# Mutations at the interface of a nanobody and a bacterial WYL domain protein

The starting design is a 122-residue nanobody (VHH) modelled against a bacterial WYL domain-containing protein, which it meets with all three CDR loops and part of its framework. Every structure and binding outcome here comes from prediction rather than measurement.

Target sequence, possibly a single domain: MSIADAIRTRKLLQFSYDGHPRTVEPHTYGIDGKGHQALRAYQVRGGSESGEYVGWKLFHVAEMRGTAILNQGFTGPRNGYKKGDKAFARIMAEL

Starting nanobody: EVQLLESGGGEVQPGGSLRLSCAASGFTSGTLFMSWYRQAPGKQREWVSVIYSDGSTNYAESVKGRFTISRDNAKNTLYLQMSSLRAEDTAVYYCTSYVRLGGLPFLGEEYWGQGTLVTVKP

In silico complex, binder last:
Amino acid sequence: MSIADAIRTRKLLQFSYDGHPRTVEPHTYGIDGKGHQALRAYQVRGGSESGEYVGWKLFHVAEMRGTAILNQGFTGPRNGYKKGDKAFARIMAEL
Amino acid sequence: EVQLLESGGGEVQPGGSLRLSCAASGFTSGTLFMSWYRQAPGKQREWVSVIYSDGSTNYAESVKGRFTISRDNAKNTLYLQMSSLRAEDTAVYYCTSYVRLGGLPFLGEEYWGQGTLVTVKP
């Protein structure tokens, strides 16, 4: 399964990013305006440099380490989800 | 299947110290990292610290310099050494383990202990 598959099947993703564990609900996966693969996700557990441990995050896929798809799912988009997210030049998967 | 059992909680005065332990049993060979979380009454569950399989660590800003995470690989036991405890550290502390189950893409599982209560008295 890929990031796109986790979005399509609504499974949580777990990975390390900037030295912090991240458990997230993946919402939009695609290519940003600079041509990098990116993931818009709602972080539900883990750490963050900002101290905001729960909420919307934009991750560069190249910086994600040890990505795993968890057996745990989620029911739907979090409040604040924007279909057709303008941060992306090309959307490869979204809810 | 991984089973996690926390111990070491209790009552302590402000400024005091406690060491929490988390004994891991079952199939632990795929462990990617282990973490401590805590939940104070009426609050959201909060990440506290992580230790990765390579030994690297990280901490929530609120506990940096006061808490130290460590692991004894021979005993499959995770520790949290807490010092300079404050009233706001009062919470149930949970041990977690993130384990790779295998497959492509990687499939993972998150395991949780039942928690151990730490109370910092006024």
């Amino acid at each position: 399964m890929s990031i796109a598959d986790a979005i399509r099947t609504r499974k949580l993703l777990q990975f390390s990013y900037d030295g912090h564990p991240r458990t997230v609900e993946p919402h939009t996966y695609g290519i940003d305006g600079k041509g990098h693969q990116a993931l818009r996700a709602y972080q539900v557990r883990g750490g963050s440099e900002s101290g905001e441990y729960v909420g919307w995050k934009l991750f560069h896929v190249a910086e994600m380490r040890g990505t795993a798809i968890l057996n745990q799912g989620f029911t739907g988009p979090r409040n604040g989800y924007k279909k057709g997210d303008k941060a992306f030049a090309r959307i490869m998967a979204e809810l | 299947e991984v089973q996690l059992l926390e111990s070491g909680g209790g009552e302590v005065q402000p400024g005091g110290s406690l060491r929490l332990s988390c004994a891991a049993s079952g199939f632990t060979s795929g462990t990617l990292f282990m973490s401590w979380y805590r939940q104070a009454p009426g609050k959201q569950r909060e990440w506290v610290s992580v230790i990765y399989s390579d030994g690297s660590t990280n901490y929530a800003e609120s506990v940096k310099g006061r808490f130290t995470i460590s692991r004894d690989n021979a005993k499959n036991t995770l520790y949290l050494q807490m010092s300079s405890l404050r009233a706001e550290d009062t919470a149930v502390y949970y041990c977690t383990s993130y384990v790779r189950l295998g497959g492509l893409p990687f499939l993972g599982e998150e395991y949780w202990g039942q928690g151990t209560l730490v109370t910092v008295k006024p």

Numbering is sequential along each chain, with no antibody scheme. Binder F33, W47 and V50 gather around target P21, while binder Y52 and N58 hydrogen-bond to the target's S16–H20 stretch. Binder Y37, E110 and W112 surround target R45. In CDR3, F106 and G108 form main-chain hydrogen bonds with target I69. Each mutant is made from and compared with the baseline, the best design so far.

## 1. Y98T and E110W

In CDR3, Y98 rests against target Q14, and E110 forms a salt bridge with target R45. In short, this pair is predicted to leave binding unchanged, and the baseline stands.

T98 hydrogen-bonds to target Q14, and W110 covers target Q14, T23, R45 and L70. The broad indole may offset the loss of the salt bridge and of some packing on target H20 and Y53.

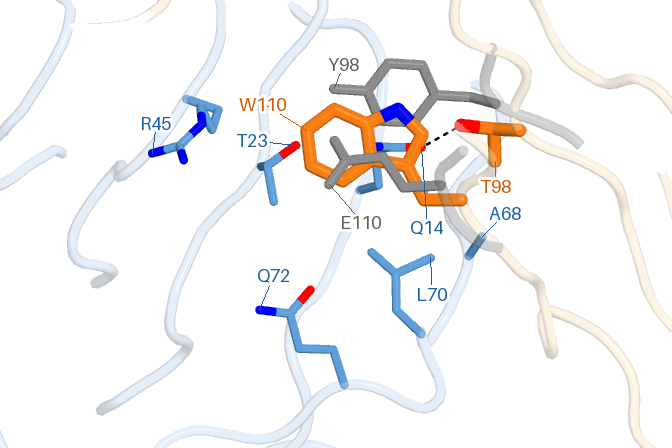
Y98T and E110W near target Q14, T23, R45 and L70, with old side chains gray, new ones orange and target residues blue. In every panel, a dashed line is a polar contact in that particular model; the discussion ignores those that don't recur across predictions.

## 2. Y52F and N58Q

In CDR2, Y52 hydrogen-bonds to target S16, N58 to target H20, and both to the target's G19 backbone. With both mutations made, predicted binding stays put, and neither is kept.

F52 lies against target G19, H20 and P21, and Q58 against H20. The hydrogen bonds disappear, so packing may be able to replace them.

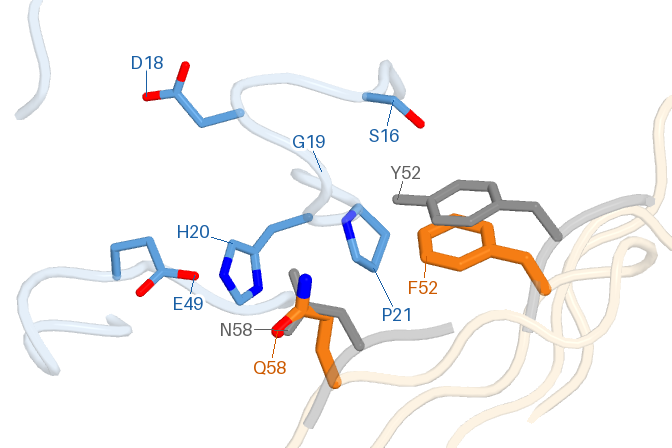
Y52F and N58Q beside target S16, G19, H20 and P21.

## 3. L107Y

L107 in CDR3 only grazes target A68 and I69. Predicted affinity for the L107Y mutant stays about the same, leaving the baseline in place.

Tyrosine makes the same marginal contacts, which suggests that its ring adds little here.

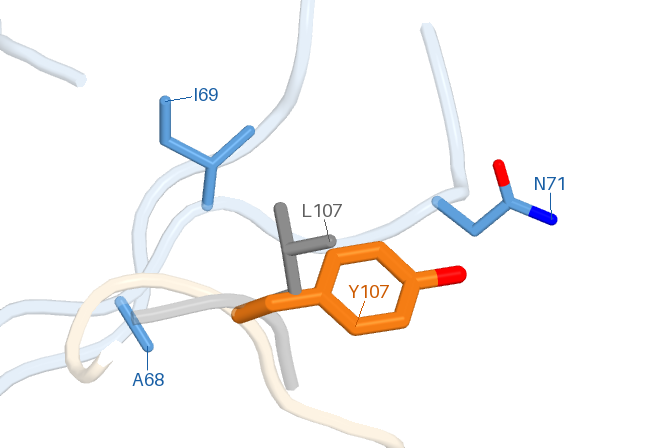
L107Y beside target A68, I69 and N71.

## 4. Y98L and L107Y

Binder Y98, on target Q14, now changes together with L107, at the edge of target A68 and I69. The computed result is better binding, and this mutant becomes the baseline.

L98 keeps the Q14 contact, and Y107 settles against I69. Since L107Y alone was neutral, the gain plausibly comes from the smaller residue at 98, either independently or together with Y107.

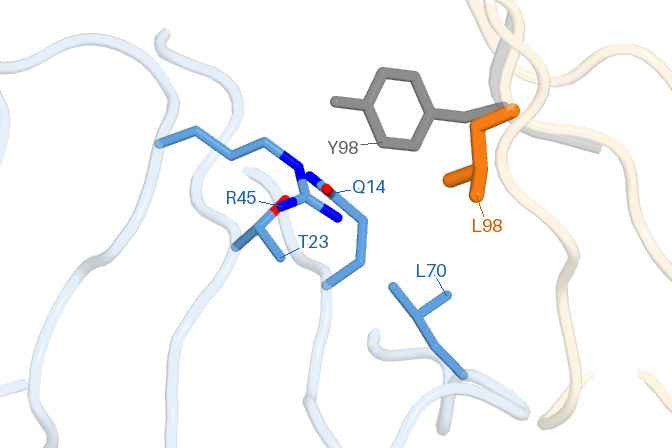
Y98L near target Q14, T23, R45 and L70.

## 5. Y52K and E110D

Binder Y52 hydrogen-bonds to target S16, and binder E110 pairs with target R45. When both are replaced, predicted binding falls sharply, and the mutant is discarded.

No reliable pose emerges, so contacts cannot explain the loss. Lysine lacks a flat ring, and aspartate may be too short to reach R45, but their effects cannot be separated.

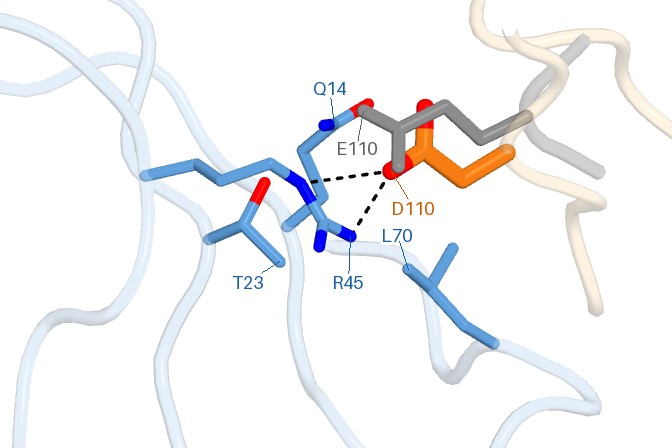
E110D with target Q14, T23, R45 and L70.

## 6. G108A

G108 in CDR3 pairs its backbone with that of target I69. Predicted affinity for the G108A mutant goes up, and it becomes the baseline.

A108 keeps that pairing and adds no contact. Alanine restricts backbone freedom, so it may help hold the loop in its bound shape.

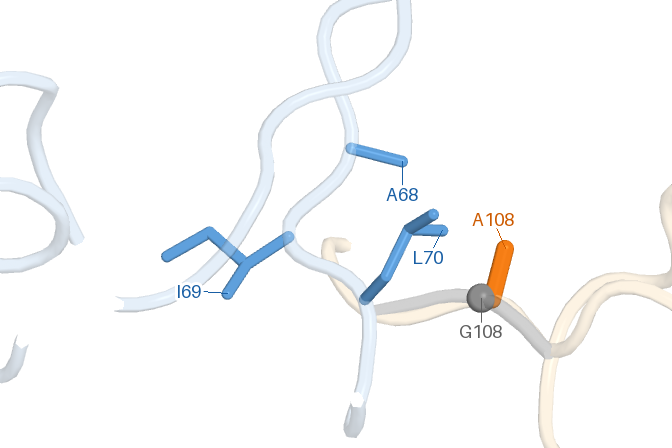
G108A alongside target A68, I69 and L70.

## 7. Y52P and N58Q

Binder Y52 touches and hydrogen-bonds to target S16, while binder N58 bonds to the target's G19 backbone. In brief, binding is expected to be worse, and both mutations are dropped.

P52 has no stable contact, and Q58 only brushes target G19 and H20. N58Q was tolerated beside F52 on an earlier baseline, making proline the likelier cause: it removes the aromatic ring and may distort CDR2.

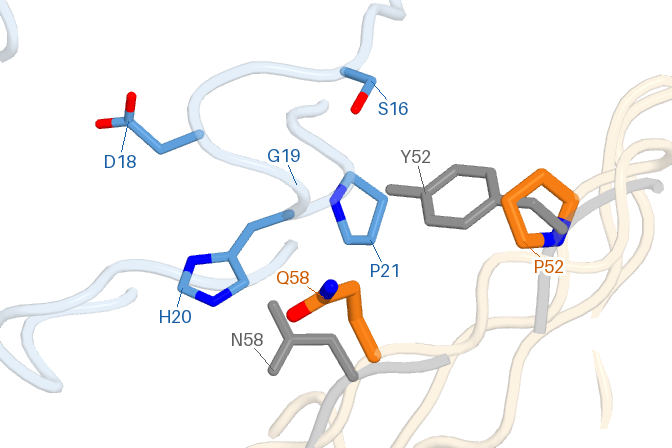
Y52P and N58Q near target S16, G19 and H20.

## 8. L32M and L98V

L32 in CDR1 has no lasting target contact, and binder L98 leans on target Q14. With these two mutations, modelled binding improves, and both enter the baseline.

M32 just reaches target G66, while V98 retains only a light touch on Q14. These contacts explain little, and neither mutation can take the credit alone.

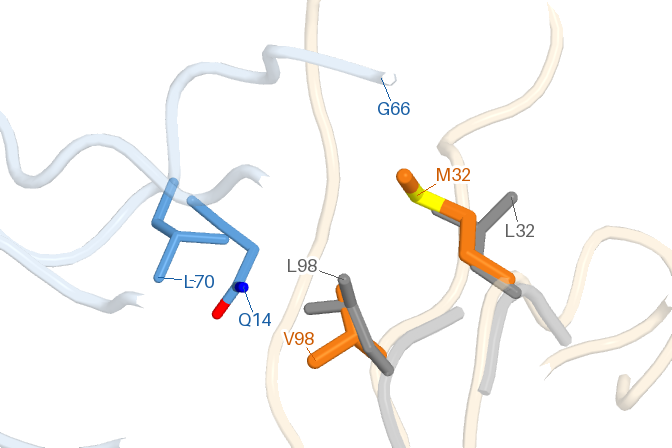
L32M and L98V with target Q14, G66 and L70.

## 9. S35V

S35 in CDR1 makes marginal contact with target P21. Predicted affinity for the S35V mutant goes down, so serine stays.

V35 sits against P21, and binder V98 closes on target Q14, yet the added packing brings no benefit. A branched side chain may crowd its neighbours, or the serine hydroxyl may support the nanobody's own structure.

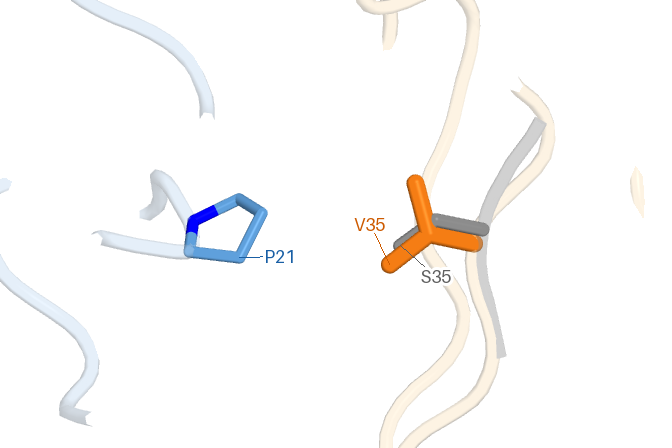
S35V next to target P21.

## 10. Y107N and E109D

In CDR3, Y107 lies on target I69, and E109 skims target L70 and N71. The predicted outcome is weaker binding, and the baseline is retained.

D109 gains a hydrogen bond to N71, but N107 nearly loses I69. An exposed polar bond may not repay the lost hydrophobic contact, although neither mutation is tested alone.

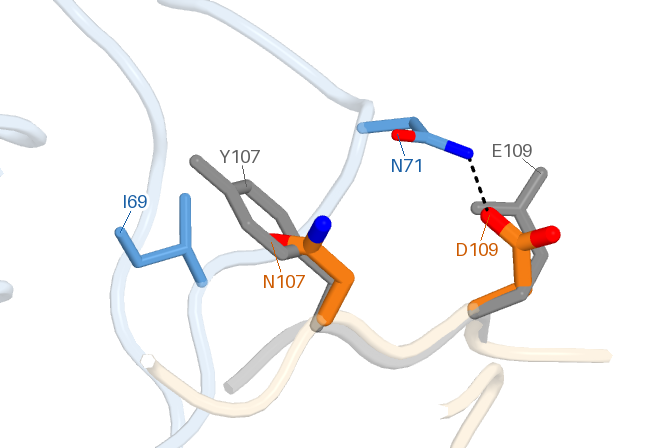
Y107N and E109D beside target I69 and N71.

## 11. F106G

F106 in CDR3 holds target I69 through a main-chain hydrogen bond. If its side chain is removed, expected binding holds steady, and the baseline keeps F106.

G106 makes the same bond, suggesting that this position contributes mainly through its backbone.

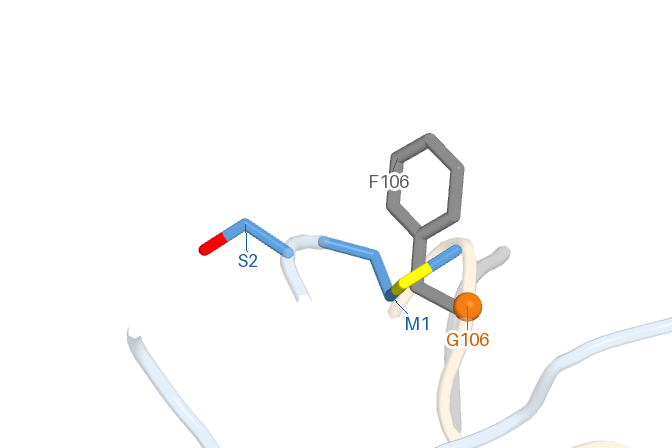
F106G near target M1 and S2.

## 12. Y52H and F106R

Binder Y52 hydrogen-bonds to target S16, and binder F106 to the target's I69 backbone. Predicted affinity for this mutant is essentially unchanged, and it is not carried forward.

H52 preserves the S16 bond and touches target G19. R106 keeps the backbone pairing and adds a hydrogen bond to target S2 and a salt bridge with target D5. Such surface interactions may barely repay the cost of displacing water, or the two mutations may offset each other.

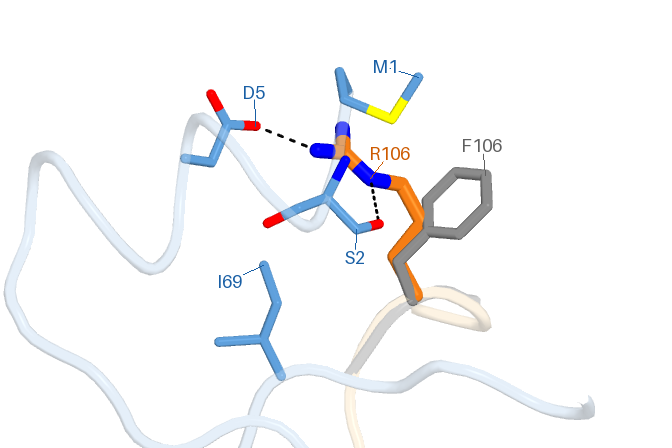
F106R with target M1, S2, D5 and I69.

## 13. N58S and E110R

Binder N58 bonds to the target's G19 backbone, while binder E110 pairs with target R45 and touches target L70. Put briefly, predicted binding is far worse, and the baseline stands.

The pose is too uncertain to assign contacts. Repulsion between R110 and target R45 is a plausible cause, since uncharged tryptophan was tolerated in mutant 1, but N58S may also contribute.

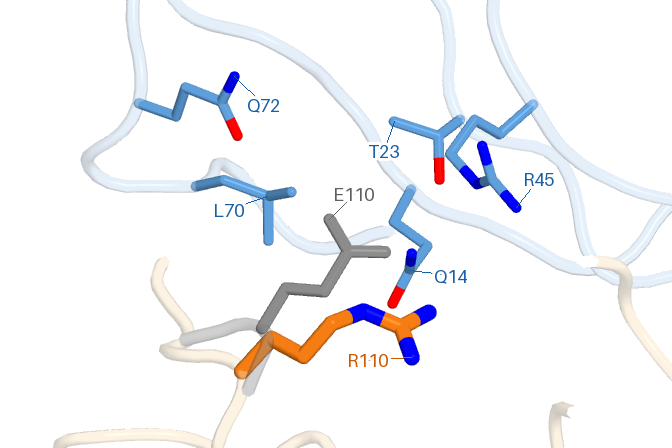
E110R near target Q14, R45, L70 and Q72.

## 14. L101I

L101 in CDR3 makes no consistent contact with the target. When it becomes isoleucine, predicted binding stays level, and leucine is retained.

I101 also lacks a stable contact, which probably explains the tolerance. Elsewhere, binder F106 meets target M1 and binder E109 bonds to target N71, without evident benefit.

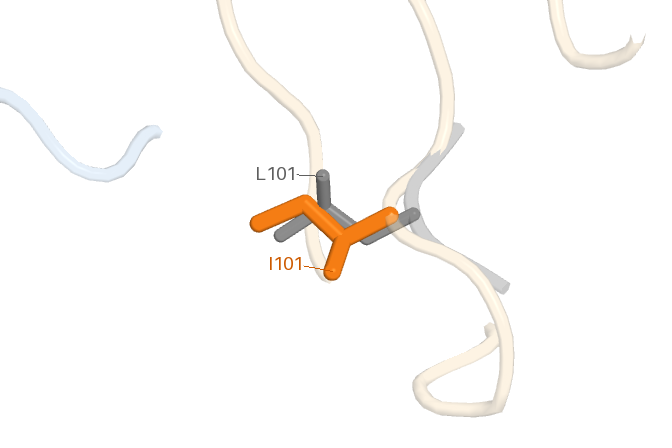
L101I, with no target residue close enough to draw.

## 15. A108W

Binder A108 shares the backbone pairing to target I69 with binder F106. Predicted affinity for the A108W mutant drops, and the mutation is not kept.

W108 lies against target A68 and L70, and its backbone bond moves to target N71. Binder F106 and Y107 both lose their hold on I69, so the bulky indole appears to shift the loop along the target.

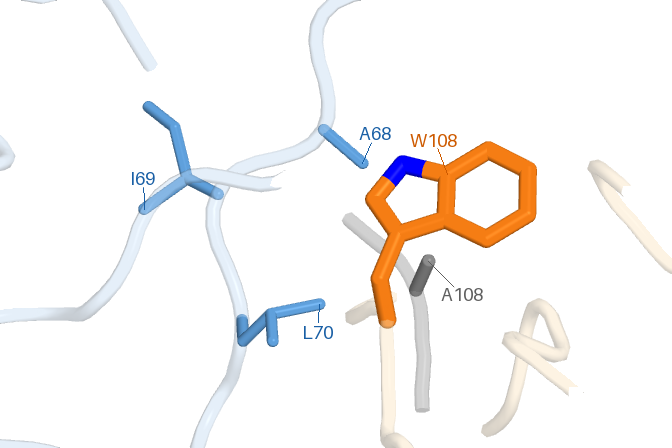
A108W alongside target A68, I69 and L70.

## 16. A108G

This mutation returns binder A108, paired with target I69, to the original glycine. In short, modelled binding is worse, and alanine remains.

G108 bonds to the backbones of both target I69 and N71, so lost hydrogen bonds are not the explanation. The result mirrors mutant 6 and supports the inference that flexibility here is costly.

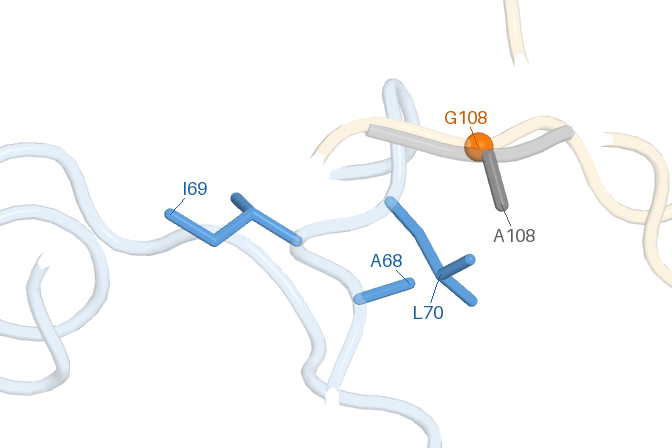
A108G alongside target A68, I69 and L70.

## The final design and what the target favors

The best design is mutant 8, which carries L32M, Y98V, L107Y and G108A relative to the start. Its predicted binding is far better than that of the starting design, and its interface is modelled with moderate confidence.

Final nanobody: EVQLLESGGGEVQPGGSLRLSCAASGFTSGTMFMSWYRQAPGKQREWVSVIYSDGSTNYAESVKGRFTISRDNAKNTLYLQMSSLRAEDTAVYYCTSVVRLGGLPFYAEEYWGQGTLVTVKP

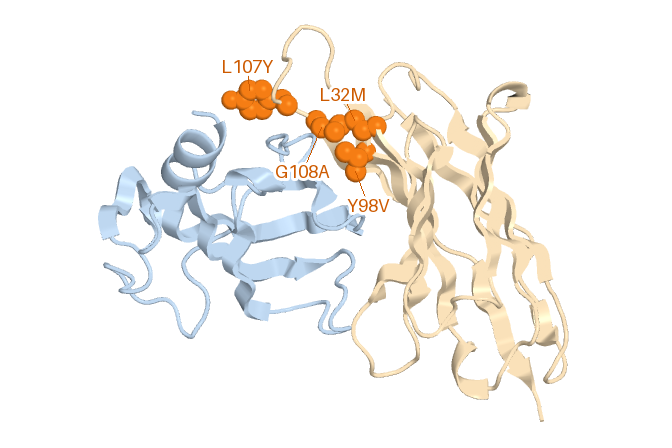
The final complex, with the target pale blue, the binder pale orange and side chains that differ from the start as orange spheres.

In the models, binder F33, W47 and V50 carry the interface around target P21, and binder Y37 and W112 flank target R45. These aromatic and aliphatic residues are never varied, so their importance is inferred from contacts alone.

Along target I69, the predictions favor backbone pairing through binder positions 106 and 108. Position 106 tolerates very different side chains, whereas 108 does better with alanine than with flexible glycine or bulky tryptophan. They also favor serine over valine at binder position 35.

Evidence from paired mutations is less direct. On the binder, it points to a large packing residue at 107, a compact aliphatic residue at 98 accompanied by methionine at 32, and an aromatic ring at 52. Glutamate at 110 complements target R45, although tryptophan appears tolerated. The predictions argue against proline at 52, and most strongly against the pairs that combine lysine at 52 with aspartate at 110, or serine at 58 with a positive charge facing target R45.